Designing a minibinder against Streptomyces alpha-L-fucosidase

The target was alpha-L-fucosidase from Streptomyces, possibly a single domain of it: MALESPQPVTFDRIVLQEDITRGQRVESFAVDVWDRTTRKTAVRAGTIGYKRIEYLSAPVTSSKVRLRVLGARANPHMAKLGLSKAS

The starting binder, our first reference, was: MIFIVLYKEGDKVIVEVLFPDKNGKWKLKTFTYDKSEFKKVLKKIIKKAKKKVKKDSNYIFDKIYQPNKKGLQVNIALYRKSDYRNYFLKQ

The predicted pose of the binder on its target:
Amino acid sequence: MALESPQPVTFDRIVLQEDITRGQRVESFAVDVWDRTTRKTAVRAGTIGYKRIEYLSAPVTSSKVRLRVLGARANPHMAKLGLSKAS
Amino acid sequence: MIFIVLYKEGDKVIVEVLFPDKNGKWKLKTFTYDKSEFKKVLKKIIKKAKKKVKKDSNYIFDKIYQPNKKGLQVNIALYRKSDYRNYFLKQ
Repeated sequence: MALESPQPVTFDRIVLQEDITRGQRVESFAVDVWDRTTRKTAVRAGTIGYKRIEYLSAPVTSSKVRLRVLGARANPHMAKLGLSKAS
Repeated sequence: MIFIVLYKEGDKVIVEVLFPDKNGKWKLKTFTYDKSEFKKVLKKIIKKAKKKVKKDSNYIFDKIYQPNKKGLQVNIALYRKSDYRNYFLKQ
């Protein structure tokens, strides 16, 4: 699952949600961010479920963000990949 | 099925409760508590969920601790055994 925007977005908070009507299945995930052409992994964590909030150590400005599911108990269905600033 | 997340936001604790109404439409209720009440609120929610499972063996209580840079987030699910296939189906 990836988000691309025509303009870069600045964020320090990532919100992830699975579609709970299709189960809670993700066991391990990563979130990648692009700084122009350079890809960095901003988050590595375990479960998602109904709602998981991750905070970055510093704001990131990016036009492309990708969720990678590294492990799941069954085929996962994502409801949300959201970016915001928690000021 | 009922899904609950507890997380910290500033000096507050946010509790989101997602549940189906009488017609099966999903509803969201949000509660805000002082940060000092996190343990008390979590303990109360867990106690109520455990009580439900004890009274009705068709329910499963699932609790997952999800640490992040702002502290501990807790994800709670209370669902029936018939919903269990959605968590373990390979499709």

However plausible they seem, all structures and binding effects here were computed, not measured.

Step 1 was E16F/Q66L. The binder's E16 had a salt bridge to target K51 and a hydrogen bond to Y50, while its Q66 hydrogen-bonded to target T47 and I48 and rested against R52. Predicted affinity decreased, and the reference stayed. No reliable bound structure emerged. Hydrophobic side chains cannot supply those polar bonds, a likely cost at either position.

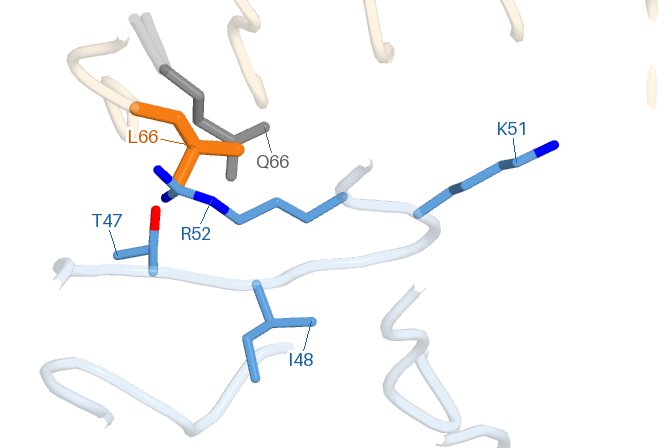
Q66L near target T47, I48, K51 and R52, with the old side chain gray, the new one orange and target residues blue. These views use one predicted model apiece and draw its polar contacts as dashes; the text counts only contacts that most of the models share.

Step 2, Y7A, shortened a tyrosine in the binder's first strand that lay against target I53. This change alone decreased predicted affinity and was dropped. The binding mode became uncertain; alanine was probably too short to cover the greasy isoleucine.

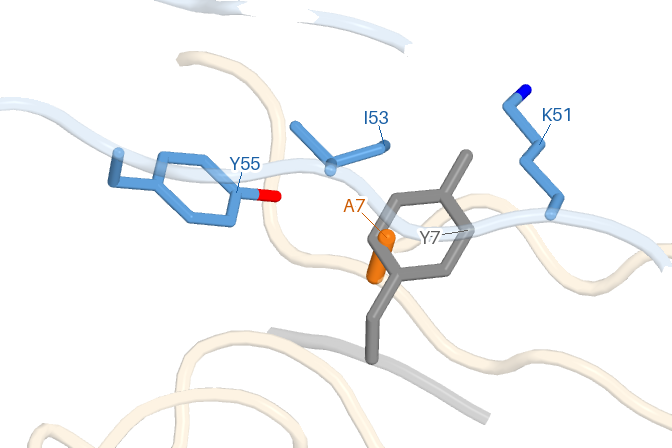
Y7A with target K51, I53 and Y55.

Step 3 combined E16L/N75I. Binder E16 was the partner of target Y50 and K51, and binder N75 hydrogen-bonded to the backbone of K51. There was a large decrease in predicted affinity, so neither change was kept. The binder could not be placed with confidence. Both polar partners of K51 had gone, and burying a charge or backbone group without a partner is usually costly.

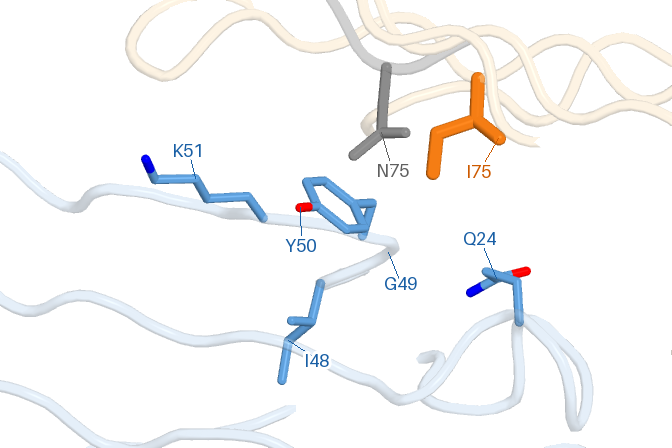
N75I with target Q24 and I48 through K51.

In step 4 came L18W/N68V/Q73D. The binder's L18 sat against target I20 and Y50. Its N68 bonded to the I53 backbone and touched Y55, and its Q73 bonded to the K51 and I53 backbone and touched R52. Predicted affinity decreased sharply, and the variant was discarded. Without a trustworthy complex, we could not separate possible crowding by tryptophan from the loss of backbone bonds.

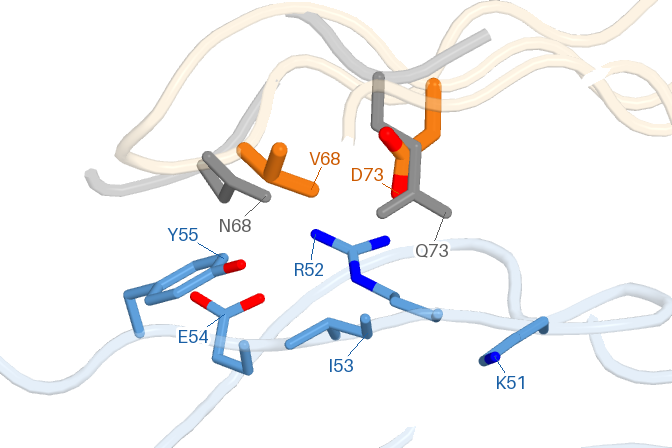
N68V and Q73D with target K51 through Y55.

Step 5 was M1F/L18I. Binder M1 only grazed target I20, whereas L18 nestled against I20 and Y50. The pair decreased predicted affinity and was set aside. The placement was again doubtful. Isoleucine branches closer to the backbone than leucine and may have fitted poorly, though the new phenylalanine could also have been responsible.

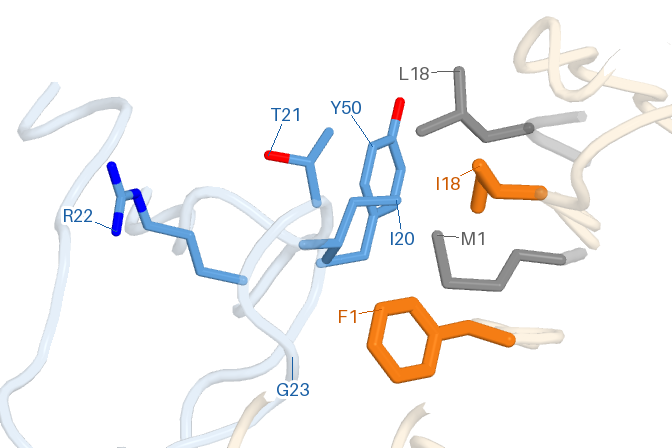
L18I and M1F with target I20 through G23 and Y50.

Step 6 introduced F3K/Y7E/R85K. The binder's F3 covered target I20, Q24 and Y50, its Y7 covered I53, and its R85 had no lasting contact. Predicted affinity showed a steep decrease, leaving the reference in place. No convincing complex formed in the model. Exchanging aromatic rings for charges over largely hydrophobic surface seemed the likeliest cause.

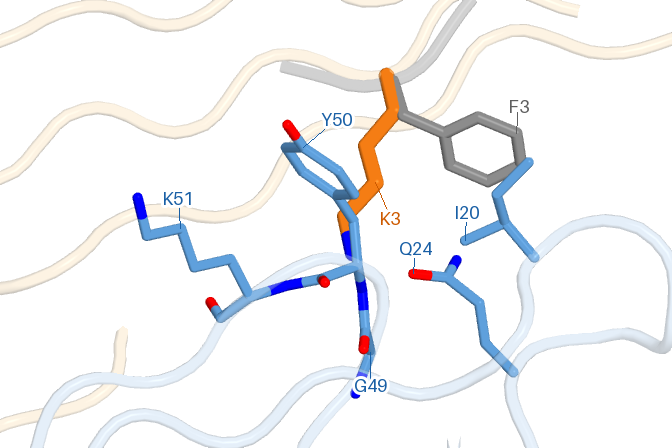
F3K, laid onto the earlier design's pose, with target I20, Q24, G49, Y50 and K51.

Step 7, E16K, reversed the charge of the binder glutamate paired with target K51 and Y50. By itself it greatly decreased predicted affinity, and we kept the glutamate. The bound arrangement was unresolved, but lysine presumably turned attraction to K51 into repulsion. That also made the loss of E16 a stronger suspect in steps 1 and 3.

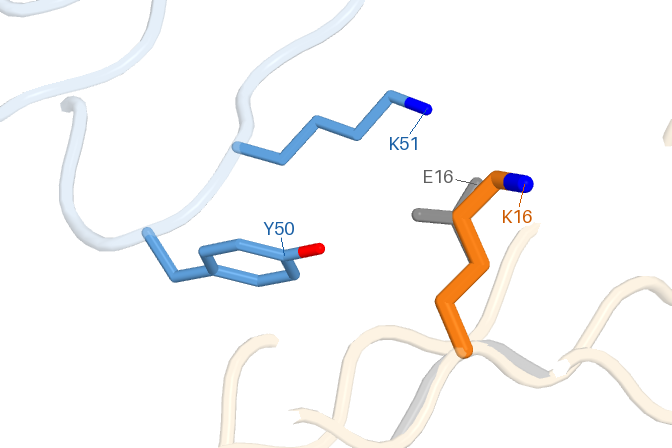
E16K, laid onto the earlier design's pose, with target Y50 and K51.

Step 8 was V5A/Q73G. Binder V5 leaned on target Y50 and K51, and binder Q73 held the backbone of K51 and I53 and touched R52. The result was a decrease in predicted affinity, and no new reference. A5 reached only Y50, and G73 had no stable contact. Binder Y7 picked up contact with K51, but P67 lost its backbone bond to R52. Trimming these side chains probably left the target's strand less well supported.

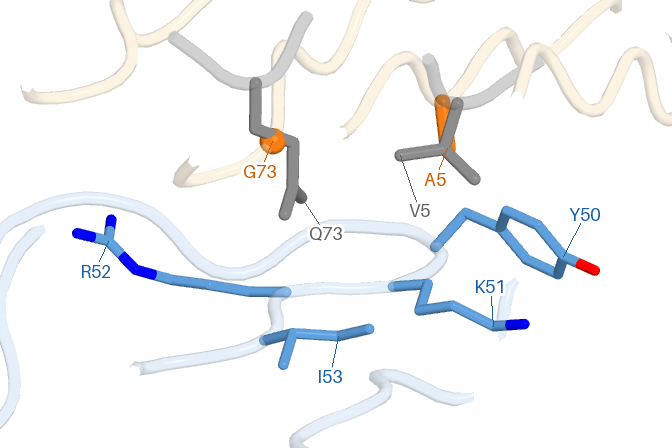
V5A and Q73G with target Y50 through I53.

Step 9 paired E9F/L28A. The binder's E9 formed a salt bridge with target R13, and its L28 just brushed Y50. Predicted affinity decreased, so the starting design remained the reference. The model offered no dependable complex. Losing the salt bridge was a natural explanation, although shortening L28 might have disturbed the binder's own packing.

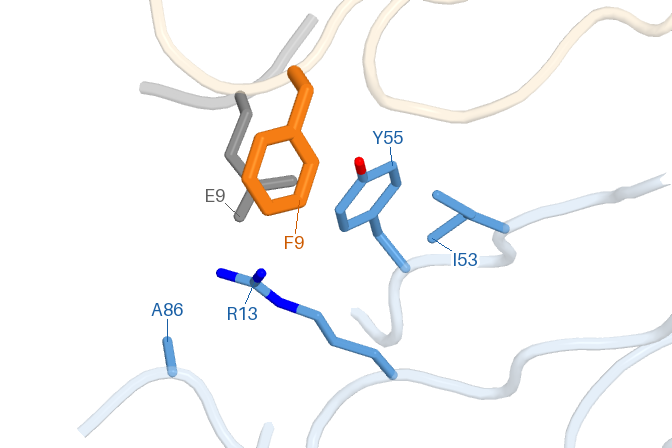
E9F with target R13, I53, Y55 and A86.

Step 10 was Q66H, at the binder glutamine that bonded to target T47 and the T47 and I48 backbone, and rested on R52. Predicted affinity increased, and this became the reference. Histidine kept a hydrogen bond to T47 and lay against both T47 and R52. Elsewhere, binder Y7 gained a bond to target K51 and N86 a backbone bond to Q24, while P67 lost its bond to R52. A ring that could both pack and hydrogen-bond apparently suited this spot, whereas the leucine of step 1 could only pack.

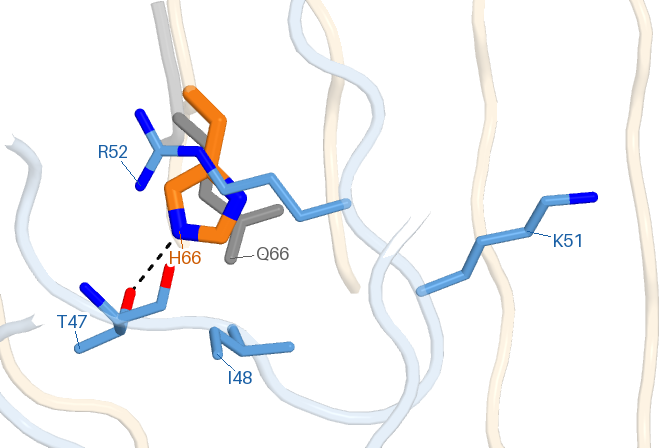
Q66H with target T47, I48, K51 and R52.

Step 11 brought I4L/D62I/N68T. Binder I4 and D62 had no persistent contact with the target; N68 bonded to the target's I53 backbone and touched Y55. Predicted affinity decreased substantially, and the Q66H design stayed the reference. With no credible bound structure, the contacts could not tell us which change was responsible.

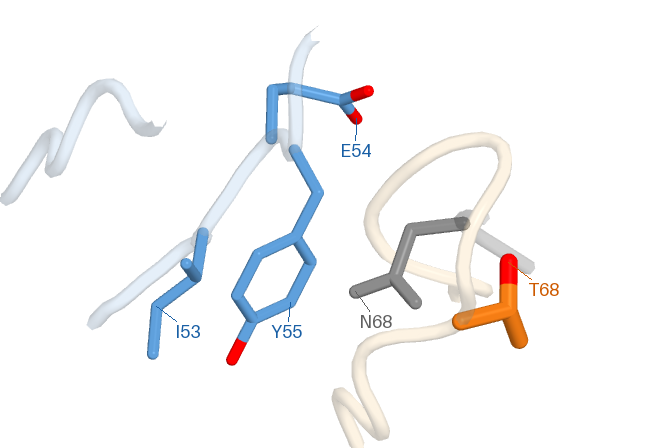
N68T, laid onto the earlier design's pose, with target I53, E54 and Y55.

Step 12 was D62I/I64N/Y87A. The binder's D62 made no steady contact, and its I64 touched target T47. Its Y87 spread across target I20, G23 and Q24, with hydrogen bonds to I20, T21 and Q24. Together these increased predicted affinity, and all were carried forward. I62 skimmed Q24, N64 hydrogen-bonded to it, and A87 touched R22 and made a backbone bond to R25. Binder Y79 now bonded to the target's I20 backbone and Y84 to R73, although the Y7 and N86 bonds from step 10 disappeared. Removing the bulky ring may have let the binder's helix settle differently against this loop, but no change was isolated.

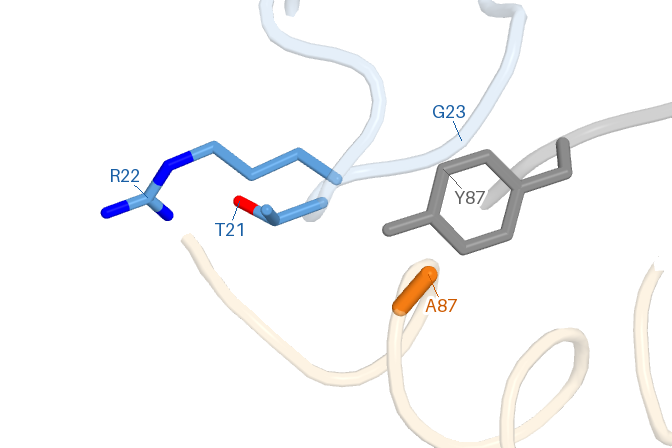
Y87A with target T21, R22 and G23, the old binder laid onto the new pose.

Step 13 combined P20Q/N68T. Binder P20 had no regular target contact, and N68 still held the target's I53 backbone and touched Y55. We saw an increase in predicted affinity and adopted this reference. Q20 stayed off the interface, and T68 kept the Y55 contact without the hydrogen bond. Binder K8 gained a backbone bond to Y55, N75 exchanged a backbone partner, I48, for Y50, and Q73 gained packing on I53 but lost its bond to K51. Replacing proline may have relaxed the binder's strand. Since D62I and N68T had now both appeared in improved designs, suspicion for step 11 fell on I4L or on that particular combination.

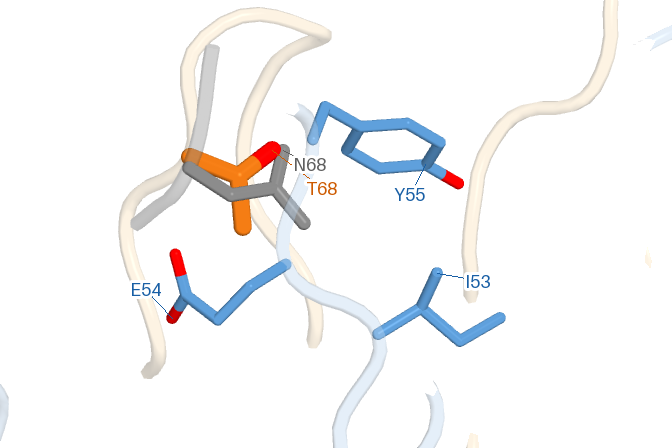
N68T with target I53, E54 and Y55.

Step 14 was E16R/K70E/Q91M. Binder E16 paired with target K51 and Y50, K70 lay on Y55, and Q91 made backbone bonds to R22 and H77. A large decrease in predicted affinity followed, and the changes were rejected. R16 put a positive charge beside K51, E70 still touched Y55, and M91 only brushed target R25 and N75. The salt bridge from binder E9 to R13 also vanished. Repulsion at position 16 probably contributed, echoing step 7.

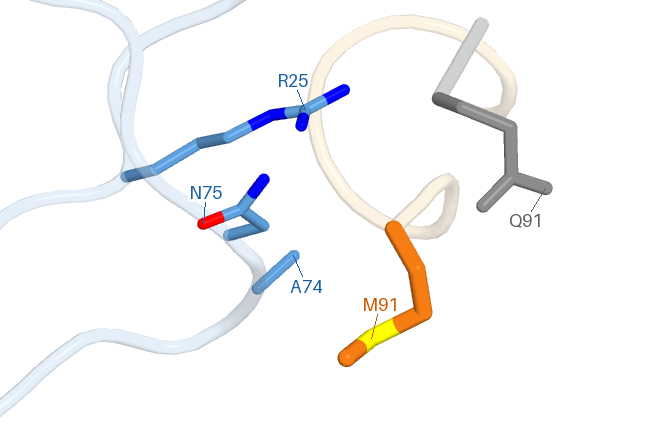
Q91M with target R25, A74 and N75, the old binder laid onto the new pose.

Step 15, V17A/L89S, changed binder residues that had no sustained contact with the target. Predicted affinity was essentially unchanged, and the step 13 design remained the reference. Neither new residue engaged the target, which probably explained the tolerance.

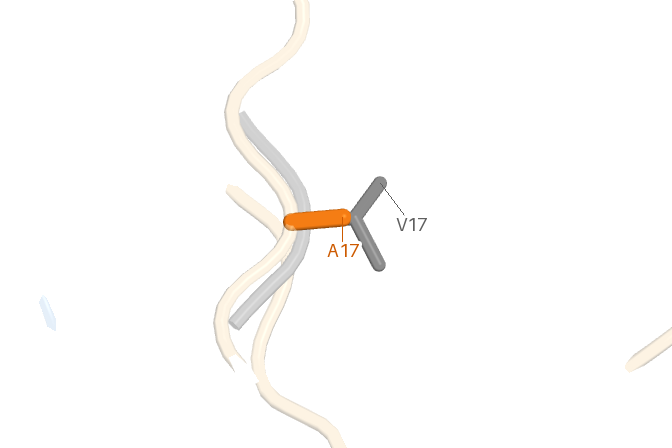
V17A, with no target residue close enough to be drawn.

Step 16 was N64D/A87I. In this reference, binder N64 only lightly touched target Q24 and T47, while A87 met R22 and made a backbone bond to R25. Predicted affinity decreased markedly, and neither change survived. D64 hydrogen-bonded to T47, and I87 added contact with T21. However, binder Y79 lost its bond to target I20, and K90 and Q91 lost their hold on R22. The larger side chain may have displaced neighboring contacts, though the new charge could also have mattered.

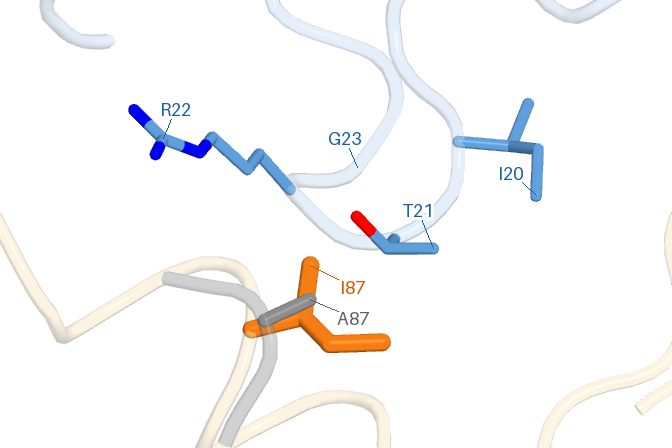
A87I with target I20 through G23.

Step 17 was H66I/A87Y. Binder H66 bonded to target T47 and lay against I48 and R52, and A87 sat by R22 and R25. Predicted affinity underwent a large decrease, so the reference held. I66 scarcely reached R52. Y87 touched T21, R22 and G23 but lacked the backbone bond to R25, and binder N75 lost its bond to Y50. Both the missing polar ring at 66 and the restored bulk at 87 were plausible causes.

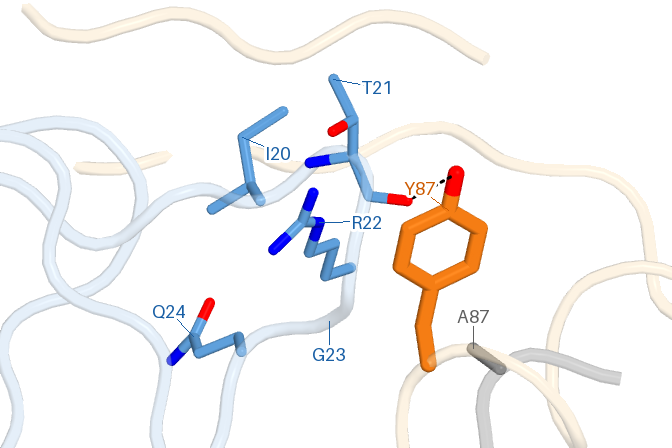
A87Y with target I20 through Q24, the old binder laid onto the new pose.

The best design was therefore the one from step 13, carrying P20Q/D62I/I64N/Q66H/N68T/Y87A. Its modelled interface was confident, and its predicted affinity had increased greatly over the start: MIFIVLYKEGDKVIVEVLFQDKNGKWKLKTFTYDKSEFKKVLKKIIKKAKKKVKKDSNYIFIKNYHPTKKGLQVNIALYRKSDYRNAFLKQ

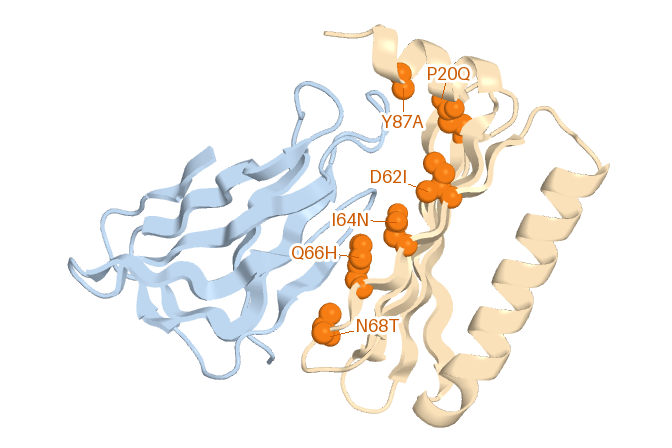
The whole final complex, with the target pale blue, the binder pale orange and side chains that differ from the start as orange spheres.

So what did this target want? The predictions favored a binder that covered the target's stretch from T47 to Y55 with both hydrophobic and polar groups. Binder F3, V5, L18 and W26 supplied nonpolar surface over target I20 and Y50, and Y7 supplied a large ring over I53. Glutamate at binder position 16 complemented target K51, and another at 9 met R13. Histidine at 66 combined packing with hydrogen bonding at T47, while the amides of Q73 and N75 bonded to the target's backbone. At the target loop around R22, the predictions leaned toward a small residue at binder position 87, with Y79, F88, K90 and Q91 making the surrounding contacts.

They argued against a positive charge facing K51, against shortening Y7, and, less directly, against charges on the hydrophobic patch, hydrophobic replacements at 16, 66 and 75, or bulk at 87. Only the effects of Y7A, E16K and Q66H were seen in isolation; the other preferences were inferred from combined changes and modelled contacts.